Scientist: The target is a glutaredoxin from Actinomycetes, a small redox protein. Where does our antibody Fv sit on it?

Colleague: Across helices, neighbouring strands and the N-terminal loop. Every structure and binding effect we discuss is predicted by computation, not measured.

Scientist: The target sequence is MAGEADEVRVYWRPGCPFCYALRLGLRLRRLPLPLRETNIWEDASAAGRVREITGGDETVPTVVVGSTTMVNPRPGAVVAAARSAC

The starting Fv is VH: EVQLLESGGGVVQPGGSLRLSCAASGFTFGFSVMNWVRQAPGRGLEWVSAIYDSDDRTYYADSVKGRFTISRDNSKNTLYLQMNSLRAEDTAVYYCAKSKYFKHGYIYTPRIKYWGQGTLVTVSS VL: DIVMTQSPLSLPVTPGEPASISCRSSQSVLTFFGLNFLDWYLQKPGQSPQLLIYLASNLLSGVPDRFSGSGSGTDFTLKISRVEAEDVGVYYCMQERHGIPTFGQGTRLEIK

Co-folded model of the target and the binder:
């Protein structure tokens, strides 16, 4: 099912204030799916995926929930996407 | 420039097997959402299968589950469709297709955009 | 699976006149964030399908502005304000909101 998900995947990098804010915001929320966080500076495959999504940039935070991808979302949008995809 | 070229089609008897290939270029292959879509002669389009990112998540239409396997070899920039236990109703032109992410606000969503020329599979009775 | 129903299945049109193609889904394709996961494709004679309109109403770059898409939820329409010879082919809607992607049956547009 292209619209269903089994995780919330957050791509982030060290030194990114928006990444820290989102990751904290999600940890303070009760997500209906497991939260998985990937540091793209330590994972070239993950960096490549972010570039494919954003059209060449490594813009983070980038959040994937099933077939829904969000760039620099607020925590509430991520929670809503997770509830819609579980 | 995205280019997709299918190969491996041909004539096969019912119950037989065939492996389709799709040679890809012009993009970072291993992180793309790739699809197979088929079209029986004189008929409409039918989505067959997709493979998502490096997790190798795969999806199949009910009509092909258990018989077809989608895979890819990132070192060769090649997408595959292994077709087993073929039936007459599998006769179709098979298209390799790539999705592209489209932006709307903060949402990015993959939509099928790039198509190869197709390769014909005929399952003769 | 979501069933996509197009009408008409055959659409002969006089050149220069408008055309309208309907697509109805068996379930809503509208997401909670307000996007309709419905796309339109054209397959010209002897060619592979090509994307025309994504997310119900967005024209792909290079598609003439005589094309437009509208609708939400379950009912969608593709319109051509003035049909030209190069518009001949089969038009398909496709949903990707629920389950596997599914196409409509296609609408064959022809010049009469």
């Amino acid at each position: 099912m292209a619209g269903e998900a089994d995780e919330v995947r957050v791509y982030w990098r060290p030194g990114c204030p928006f990444c820290y804010a989102l990751r904290l915001g999600l940890r303070l929320r009760r997500l209906p799916l497991p939260l998985r966080e990937t540091n793209i500076w330590e994972d070239a495959s993950a960096a490549g995926r972010v570039r494919e999504i954003t059209g060449g940039d490594e813009t983070v935070p980038t959040v994937v929930v099933g077939s829904t991808t969000m760039v620099n979302p607020r925590p509430g949008a991520v929670v809503a996407a997770a509830r819609s995809a579980c | 420039e995205v280019q997709l070229l299918e190969s491996g089609g041909g004539v096969v008897q019912p119950g037989g097997s065939l492996r389709l290939s799709c040679a890809a270029s012009g993009f970072t292959f291993g992180f793309s959402v790739m699809n197979w879509v088929r079209q029986a002669p004189g008929r409409g389009l039918e989505w067959v299968s997709a493979i998502y990112d490096s997790d190798d998540r795969t999806y199949y239409a009910d009509s092909v589950k258990g018989r077809f396997t989608i895979s890819r070899d990132n070192s060769k920039n090649t997408l595959y469709l292994q077709m087993n236990s073929l039936r007459a109703e599998d006769t179709a032109v098979y298209y390799c297709a790539k999705s592209k992410y489209f932006k709307h606000g903060y949402i990015y969503t993959p939509r099928i955009k790039y198509w190869g020329q197709g390769t014909l599979v005929t399952v003769s009775s | 699976d979501i069933v996509m129903t197009q009408s008409p299945l055959s659409l002969p049109v006089t050149p220069g006149e408008p055309a309208s193609i309907s697509c109805r889904s068996s379930q809503s394709v509208l997401t909670f964030f307000g996007l309709n996961f419905l796309d339109w494709y054209l397959q010209k004679p002897g060619q592979s399908p090509q994307l025309l309109i994504y997310l119900a109403s967005n024209l792909l770059s290079g598609v003439p502005d005589r094309f437009s898409g509208s609708g939400s939820g379950t009912d969608f329409t593709l319109k051509i304000s003035r049909v030209e010879a190069e518009d001949v082919g089969v038009y398909y809607c496709m949903q990707e909101r629920h389950g596997i992607p599914t196409f409509g049956q296609g609408t064959r547009l022809e010049i009469k």

H: and L: mark the heavy and light chains, numbered sequentially rather than by an antibody scheme. Unprefixed residues are the target's, and each round builds on the running best.

The first is H:V33D/H:Y52R, in CDR-H1 and CDR-H2. Neither old residue touches the target steadily. What happens?

Colleague: The pair is predicted to stabilize the complex and becomes the running best. H:Asp33 forms a salt bridge with Arg49, while H:Arg52 only grazes Met1. Pairing that helix arginine with an acid plausibly helps, though neither replacement is tested alone.

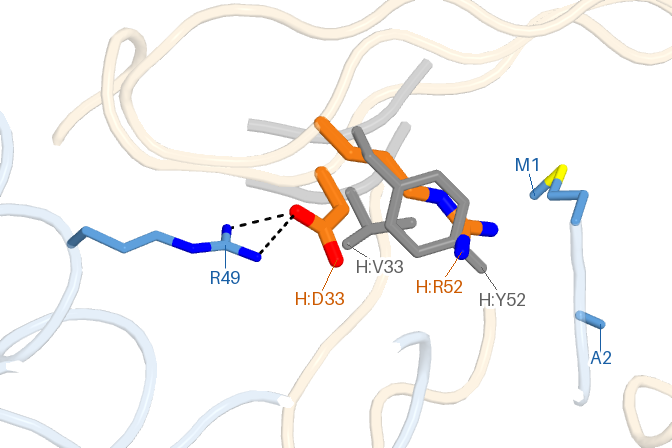
H:Y52R and H:V33D near Met1, Ala2 and Arg49, with old side chains gray, new ones orange and target residues blue. The close-ups each come from a single predicted structure, whose polar contacts are dashed; only those that persist from model to model count as bonds in the text.

Scientist: Next is H:Y59F/H:Y101V. H:Tyr59 rests on Met1, and H:Tyr101, in CDR-H3, hydrogen-bonds to Arg49 and lies against Ile53.

Colleague: The prediction is about level, so the running best stays. H:Phe59 keeps Met1, but H:Val101 hardly reaches Ile53, and the H:Lys98 salt bridge to Glu52 goes. New hydrogen bonds to Met1's backbone may compensate.

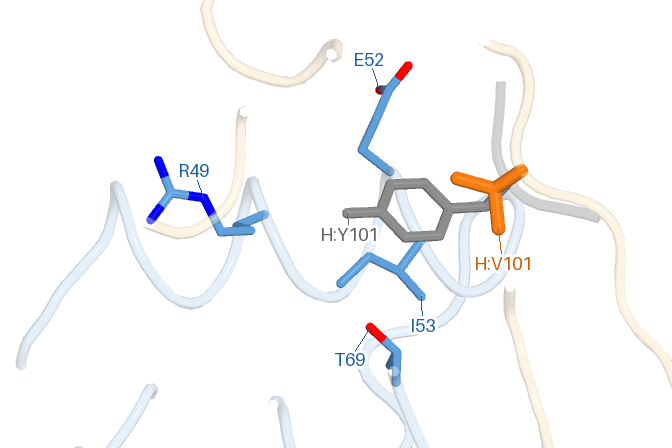
H:Y101V beside Arg49, Glu52, Ile53 and Thr69.

Scientist: And L:F33V/L:G99A? L:Phe33, in CDR-L1, contacts Thr68, while L:Gly99, in CDR-L3, shares a backbone hydrogen bond with Ala2.

Colleague: The calculation shows no real preference, and neither is kept. Both positions lose steady contact, while H:Tyr101 gains Glu52. The lost contacts seem dispensable here.

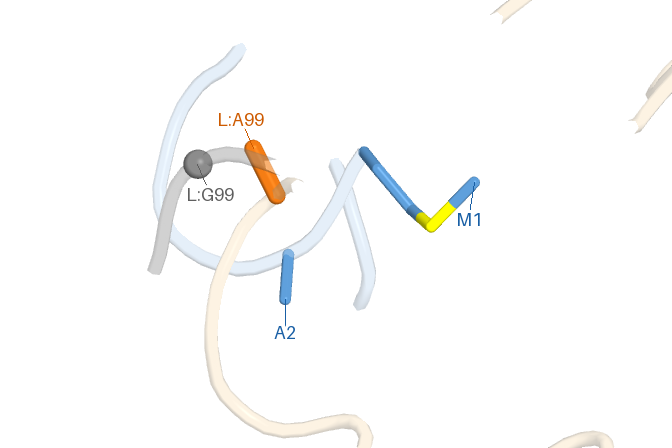
L:G99A beside Met1 and Ala2.

Scientist: What about L:E96W/L:G99Y, replacing that glycine and a glutamate that brushes Met1, Ala2 and Ser67?

Colleague: That comes out behind in the prediction. L:Tyr99 reaches Glu4, Ala5 and Gly66, but L:Trp96 merely skims Ser67, and H:Tyr59 loses Met1. The large rings may displace the target's N-terminus.

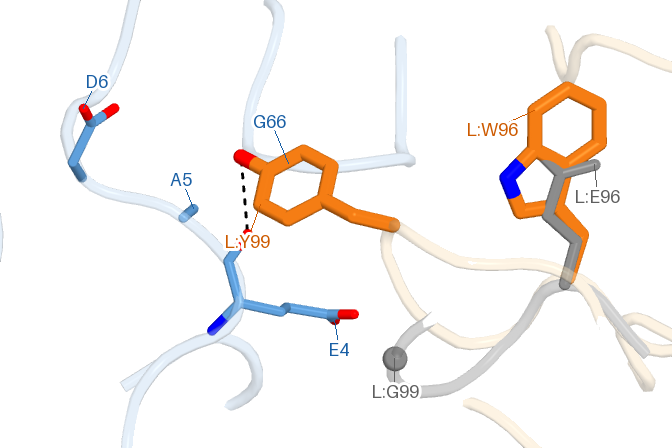
L:G99Y and L:E96W near Glu4, Ala5, Asp6 and Gly66, with the old binder laid onto the new pose.

Scientist: Now H:D53P/H:D55N/H:Y106F/L:E96D. H:Asp53 pairs with Arg49, H:Asp55 has no steady partner, and L:Glu96 has those light contacts. H:Tyr106 covers Met70 and Ala77, with a backbone bond to Val71.

Colleague: The calculation strongly disfavors it. H:Pro53 touches Arg49 without a salt bridge, H:Asn55 and L:Asp96 find no partner, and H:Phe106 retains the tyrosine's contacts. These shifts don't clearly explain so large a drop.

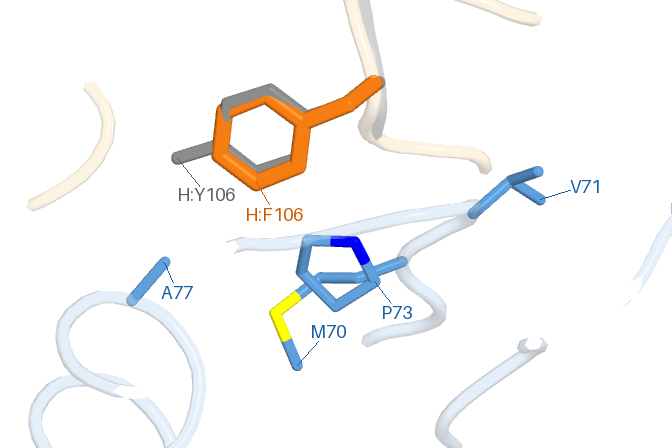
H:Y106F beside Met70, Val71, Pro73 and Ala77.

Scientist: Then H:S54E alone, in CDR-H2. The serine lies against Arg49 and has a backbone hydrogen bond to Ser45.

Colleague: It comes out ahead in the prediction and is carried forward. H:Glu54 forms a salt bridge with Arg9, hydrogen-bonds to Tyr11 and packs along Ser45, Ala46 and Arg49. Its length and charge probably let it span helix and strand, although H:Asp53 loses its salt bridge.

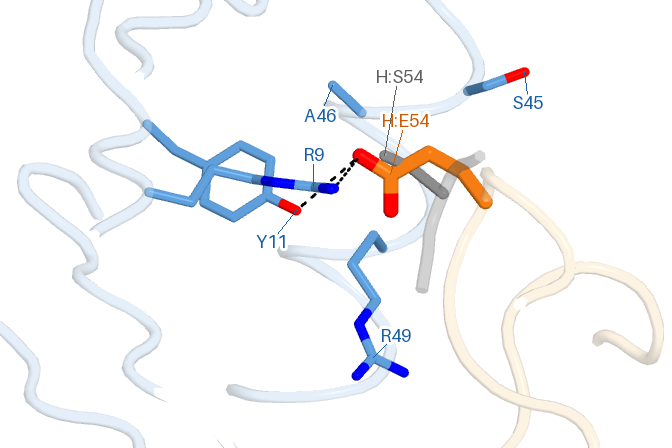
H:S54E among Arg9, Tyr11, Ser45, Ala46 and Arg49.

Scientist: How does H:E54G/H:Y59W/H:S99R/L:F33Y fare? Besides that glutamate, it replaces the rings on Met1 and Thr68, and a serine grazing Glu52.

Colleague: Predicted stability is about unchanged, so we keep the running best. H:Gly54 loses the glutamate's contacts, and H:Arg99 still only grazes Glu52. However, H:Trp59 hydrogen-bonds to Met1's backbone and L:Tyr33 to Thr68, so gains may balance losses.

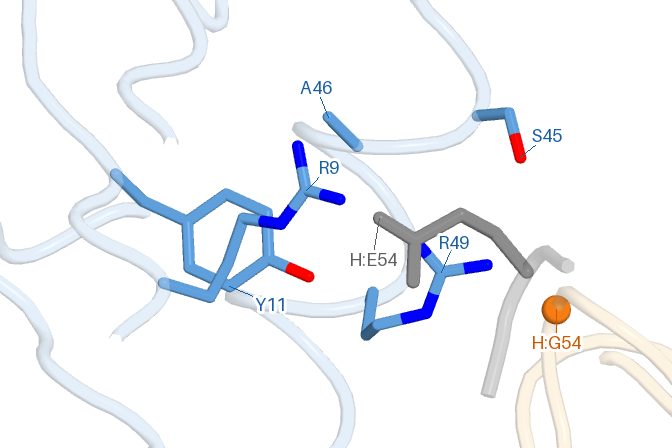
H:E54G among Arg9, Tyr11, Ser45, Ala46 and Arg49.

Scientist: Next comes H:D53P/L:F32V. H:Asp53 now simply leans on Arg49, and L:Phe32 sits on the helix residues Ala80 and Ala81.

Colleague: This is favored by the calculation and becomes the running best. H:Pro53 keeps Arg49, and L:Val32 holds only Ala80. H:Arg52 gains a bond to Gly66's backbone, while H:Glu54 loses its Arg9 salt bridge. Proline may stiffen CDR-H2 usefully, but the credit can't be divided.

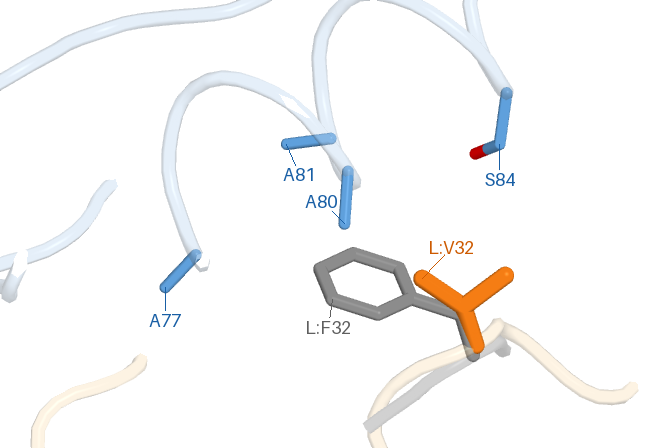
L:F32V beside Ala77, Ala80, Ala81 and Ser84.

Scientist: What about H:Y106F by itself? The tyrosine covers Met70, Pro73 and Ala77 and has its backbone bond to Val71.

Colleague: It is predicted to destabilize the complex severely, and no reliable binding arrangement emerges. Only a hydroxyl is removed, and the contacts don't show why it matters. This replacement could account for the earlier drop that included it.

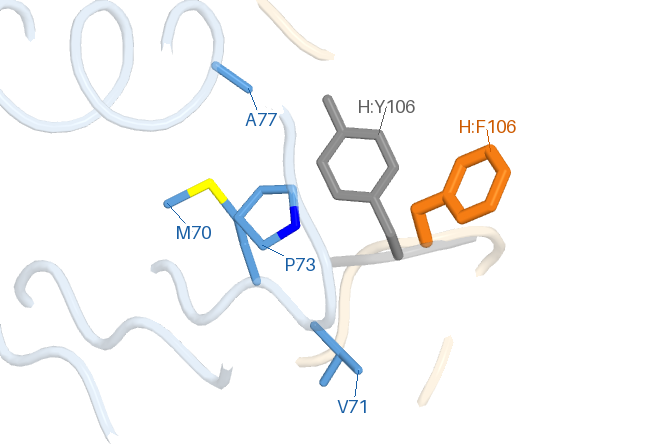
H:Y106F near Met70, Val71, Pro73 and Ala77, with the variant laid onto the earlier design's pose.

Scientist: Then H:S32Y/H:Y59F/H:I107T/H:Y108W. H:Ser32 brushes Arg49 and Glu52, H:Tyr59 touches Met1, and H:Ile107 contacts Thr68 and Met70. H:Tyr108 lies on Ile53, Thr54 and Val71, bonding backbone to backbone with Thr69.

Colleague: The set falls far behind in the prediction, too uncertainly placed to read contacts. A polar threonine and bulkier tryptophan might spoil CDR-H3's fit along the strand, but no replacement can be singled out.

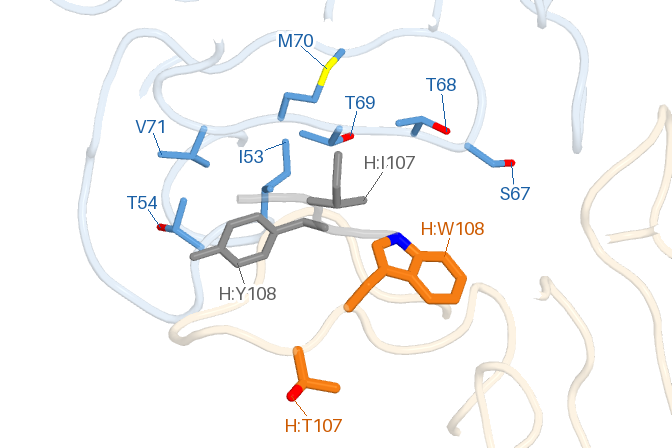
H:Y108W and H:I107T near Ile53, Thr54 and Ser67 through Val71, with the variant laid onto the earlier design's pose.

Scientist: And L:I100L, in CDR-L3, where the isoleucine touches Met1?

Colleague: It is heavily disfavored by the calculation. The leucine loses Met1, and H:Glu54 stops packing against Arg9 and Tyr11. Moving the side chain's branch point may shift the fit in this background, though the contacts hardly explain the size of the effect.

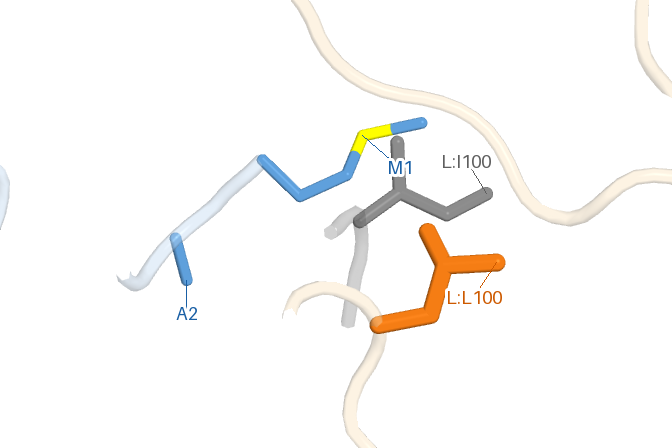
L:I100L beside Met1 and Ala2.

Scientist: Next is H:D33T/H:P53E. The aspartate forms a salt bridge with Arg49, and the proline rests against it.

Colleague: Together they are predicted to destabilize the complex. H:Thr33 has no steady contact, and H:Glu53 touches Arg49 without pairing charges. An acid at H:53 apparently doesn't substitute for one at H:33, though losing proline may also matter.

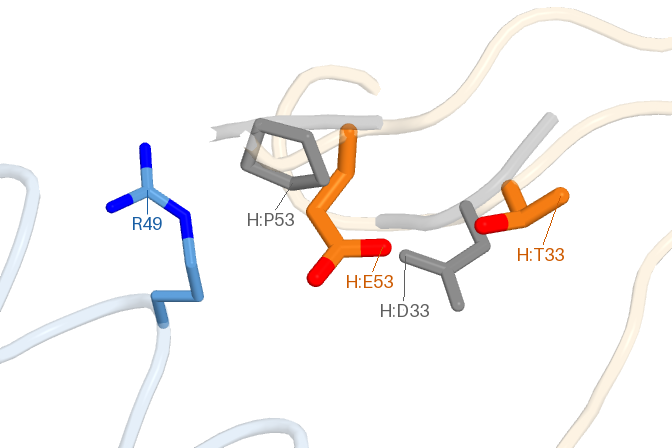
H:P53E and H:D33T beside Arg49.

Scientist: What of H:D55N/H:Y106F? H:Asp55 now pairs with Arg9 and Arg36 but sits near the like-charged Glu7. H:Tyr106 still holds Met70, Val71, Pro73 and Ala77.

Colleague: This lands far behind in the prediction. The binder shifts, and neither new residue keeps steady contact. H:Y106F is the likelier cause, given its result alone.

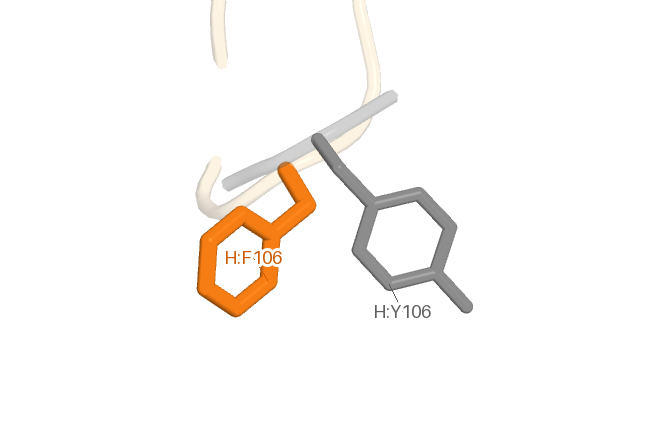
H:Y106F with the old binder laid onto the new pose and no target residue close enough to draw.

Scientist: Then H:Y108H, replacing the ring on Ile53, Thr54 and Val71, whose backbone bonds to Thr69.

Colleague: The calculation disfavors it. Histidine keeps the backbone bond, Ile53 and Val71, and packs against Thr69 instead of Thr54. A smaller, more polar ring probably fills this largely hydrophobic patch less well.

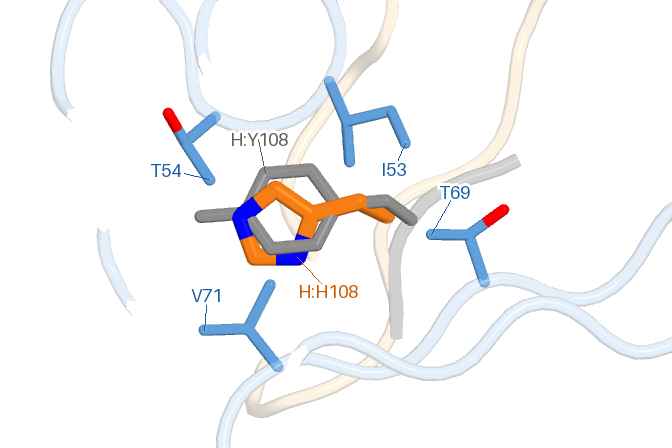
H:Y108H among Ile53, Thr54, Thr69 and Val71.

Scientist: Now H:F31V/H:D55N/L:E96M/L:I100L. H:Phe31 lies along Ser45, Gly48, Arg49 and Glu52, and H:Asp55 sits among Glu7, Arg9 and Arg36. L:Glu96 touches Ala2, and L:Ile100 touches Met1.

Colleague: The combination is predicted to stabilize the complex and becomes the running best. H:Val31 keeps the helix contacts except Ser45, and H:Asn55 hydrogen-bonds to Glu7 and Arg9. L:Met96 and L:Leu100 only brush the N-terminus. A neutral amide may ease repulsion from Glu7, but that isn't isolated. Since L:I100L fared badly alone, its effect seems to depend on context.

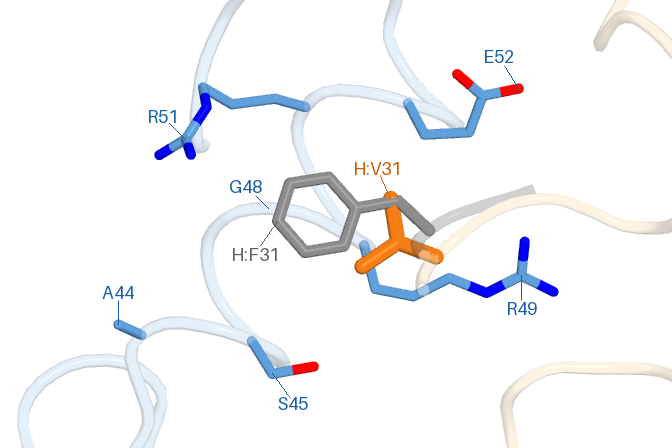
H:F31V beside Ala44, Ser45, Gly48, Arg49, Arg51 and Glu52.

Scientist: And H:E54T/L:F33V? H:Glu54 now contacts Arg9, hydrogen-bonds to Tyr11 and pairs with Arg49. L:Phe33 covers Thr68, Ala77 and Ala81.

Colleague: That comes out far behind in the prediction. Both shorter side chains scarcely reach the target, and H:Asn55 loses its hydrogen bonds. Each position tolerated shortening in an earlier combination, so the cost may reflect the changed background or losing both together.

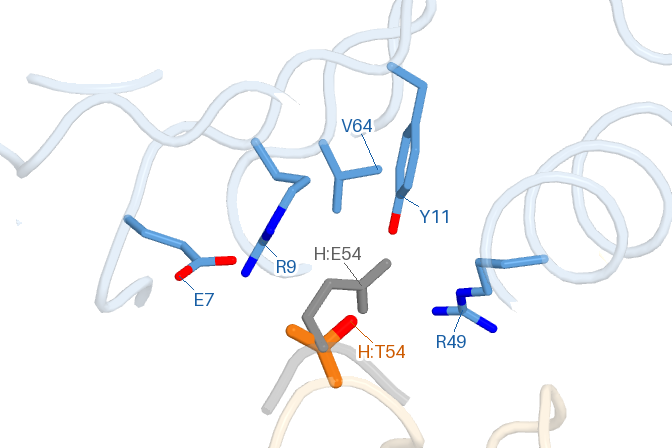
H:E54T near Glu7, Arg9, Tyr11, Arg49 and Val64.

Scientist: What about H:Y59L/H:K98H/H:Y101R/L:M96T? H:Tyr59 touches Met1, H:Lys98 pairs with Glu52, H:Tyr101 contacts Arg49 and Ile53, and L:Met96 brushes the N-terminus and Ser67.

Colleague: It is disfavored by the calculation. H:Leu59 loses Met1, H:His98 loses Glu52, and L:Thr96 only skims Ser67. H:Arg101 takes over the Glu52 salt bridge but sits close to Arg49, where repulsion may cancel the benefit.

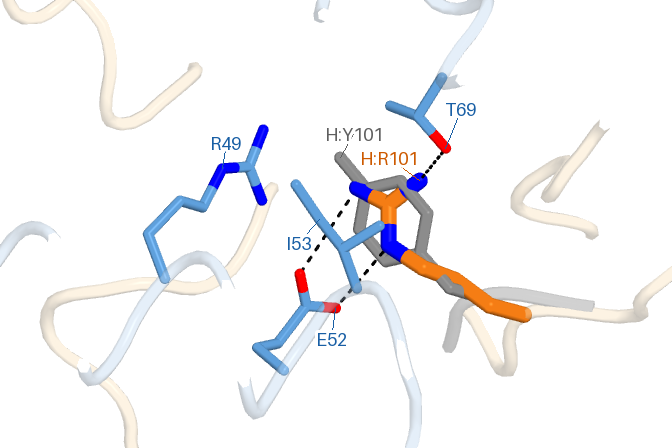
H:Y101R among Arg49, Glu52, Ile53 and Thr69.

Scientist: Which design is best overall?

Colleague: The one carrying H:F31V/H:V33D/H:Y52R/H:D53P/H:S54E/H:D55N and L:F32V/L:E96M/L:I100L. It comes out far ahead of the start in the prediction, with a confidently modelled interface.

Its sequence is VH: EVQLLESGGGVVQPGGSLRLSCAASGFTFGVSDMNWVRQAPGRGLEWVSAIRPENDRTYYADSVKGRFTISRDNSKNTLYLQMNSLRAEDTAVYYCAKSKYFKHGYIYTPRIKYWGQGTLVTVSS VL: DIVMTQSPLSLPVTPGEPASISCRSSQSVLTVFGLNFLDWYLQKPGQSPQLLIYLASNLLSGVPDRFSGSGSGTDFTLKISRVEAEDVGVYYCMQMRHGLPTFGQGTRLEIK

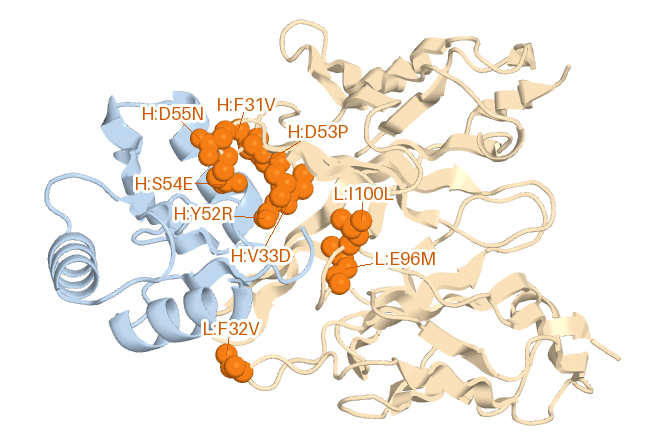
The final complex, with the target pale blue, the binder pale orange and side chains that differ from the start as orange spheres.

Scientist: So what does this target want from a binder?

Colleague: The predictions favor a CDR-H3 that bonds backbone to backbone with Thr69 and Val71 and covers the nonpolar surface nearby. That means tyrosine at H:106 and H:108, the best-supported choices, with hydrophobic H:Ile107 between them on Met70.

They also favor acids at H:33 and H:54 around Arg49, the latter long enough to reach Arg9 and Tyr11. Proline at H:53 and asparagine at H:55 are supported only in combinations. H:Lys98 pairs with Glu52, and L:Phe33 covers Thr68 and the adjacent helix.

They argue against phenylalanine at H:106, histidine at H:108, large rings at L:96 and L:99 together, and shortening H:54 and L:33 at once. Even isoleucine to leucine near the target's N-terminus needs checking in each new background.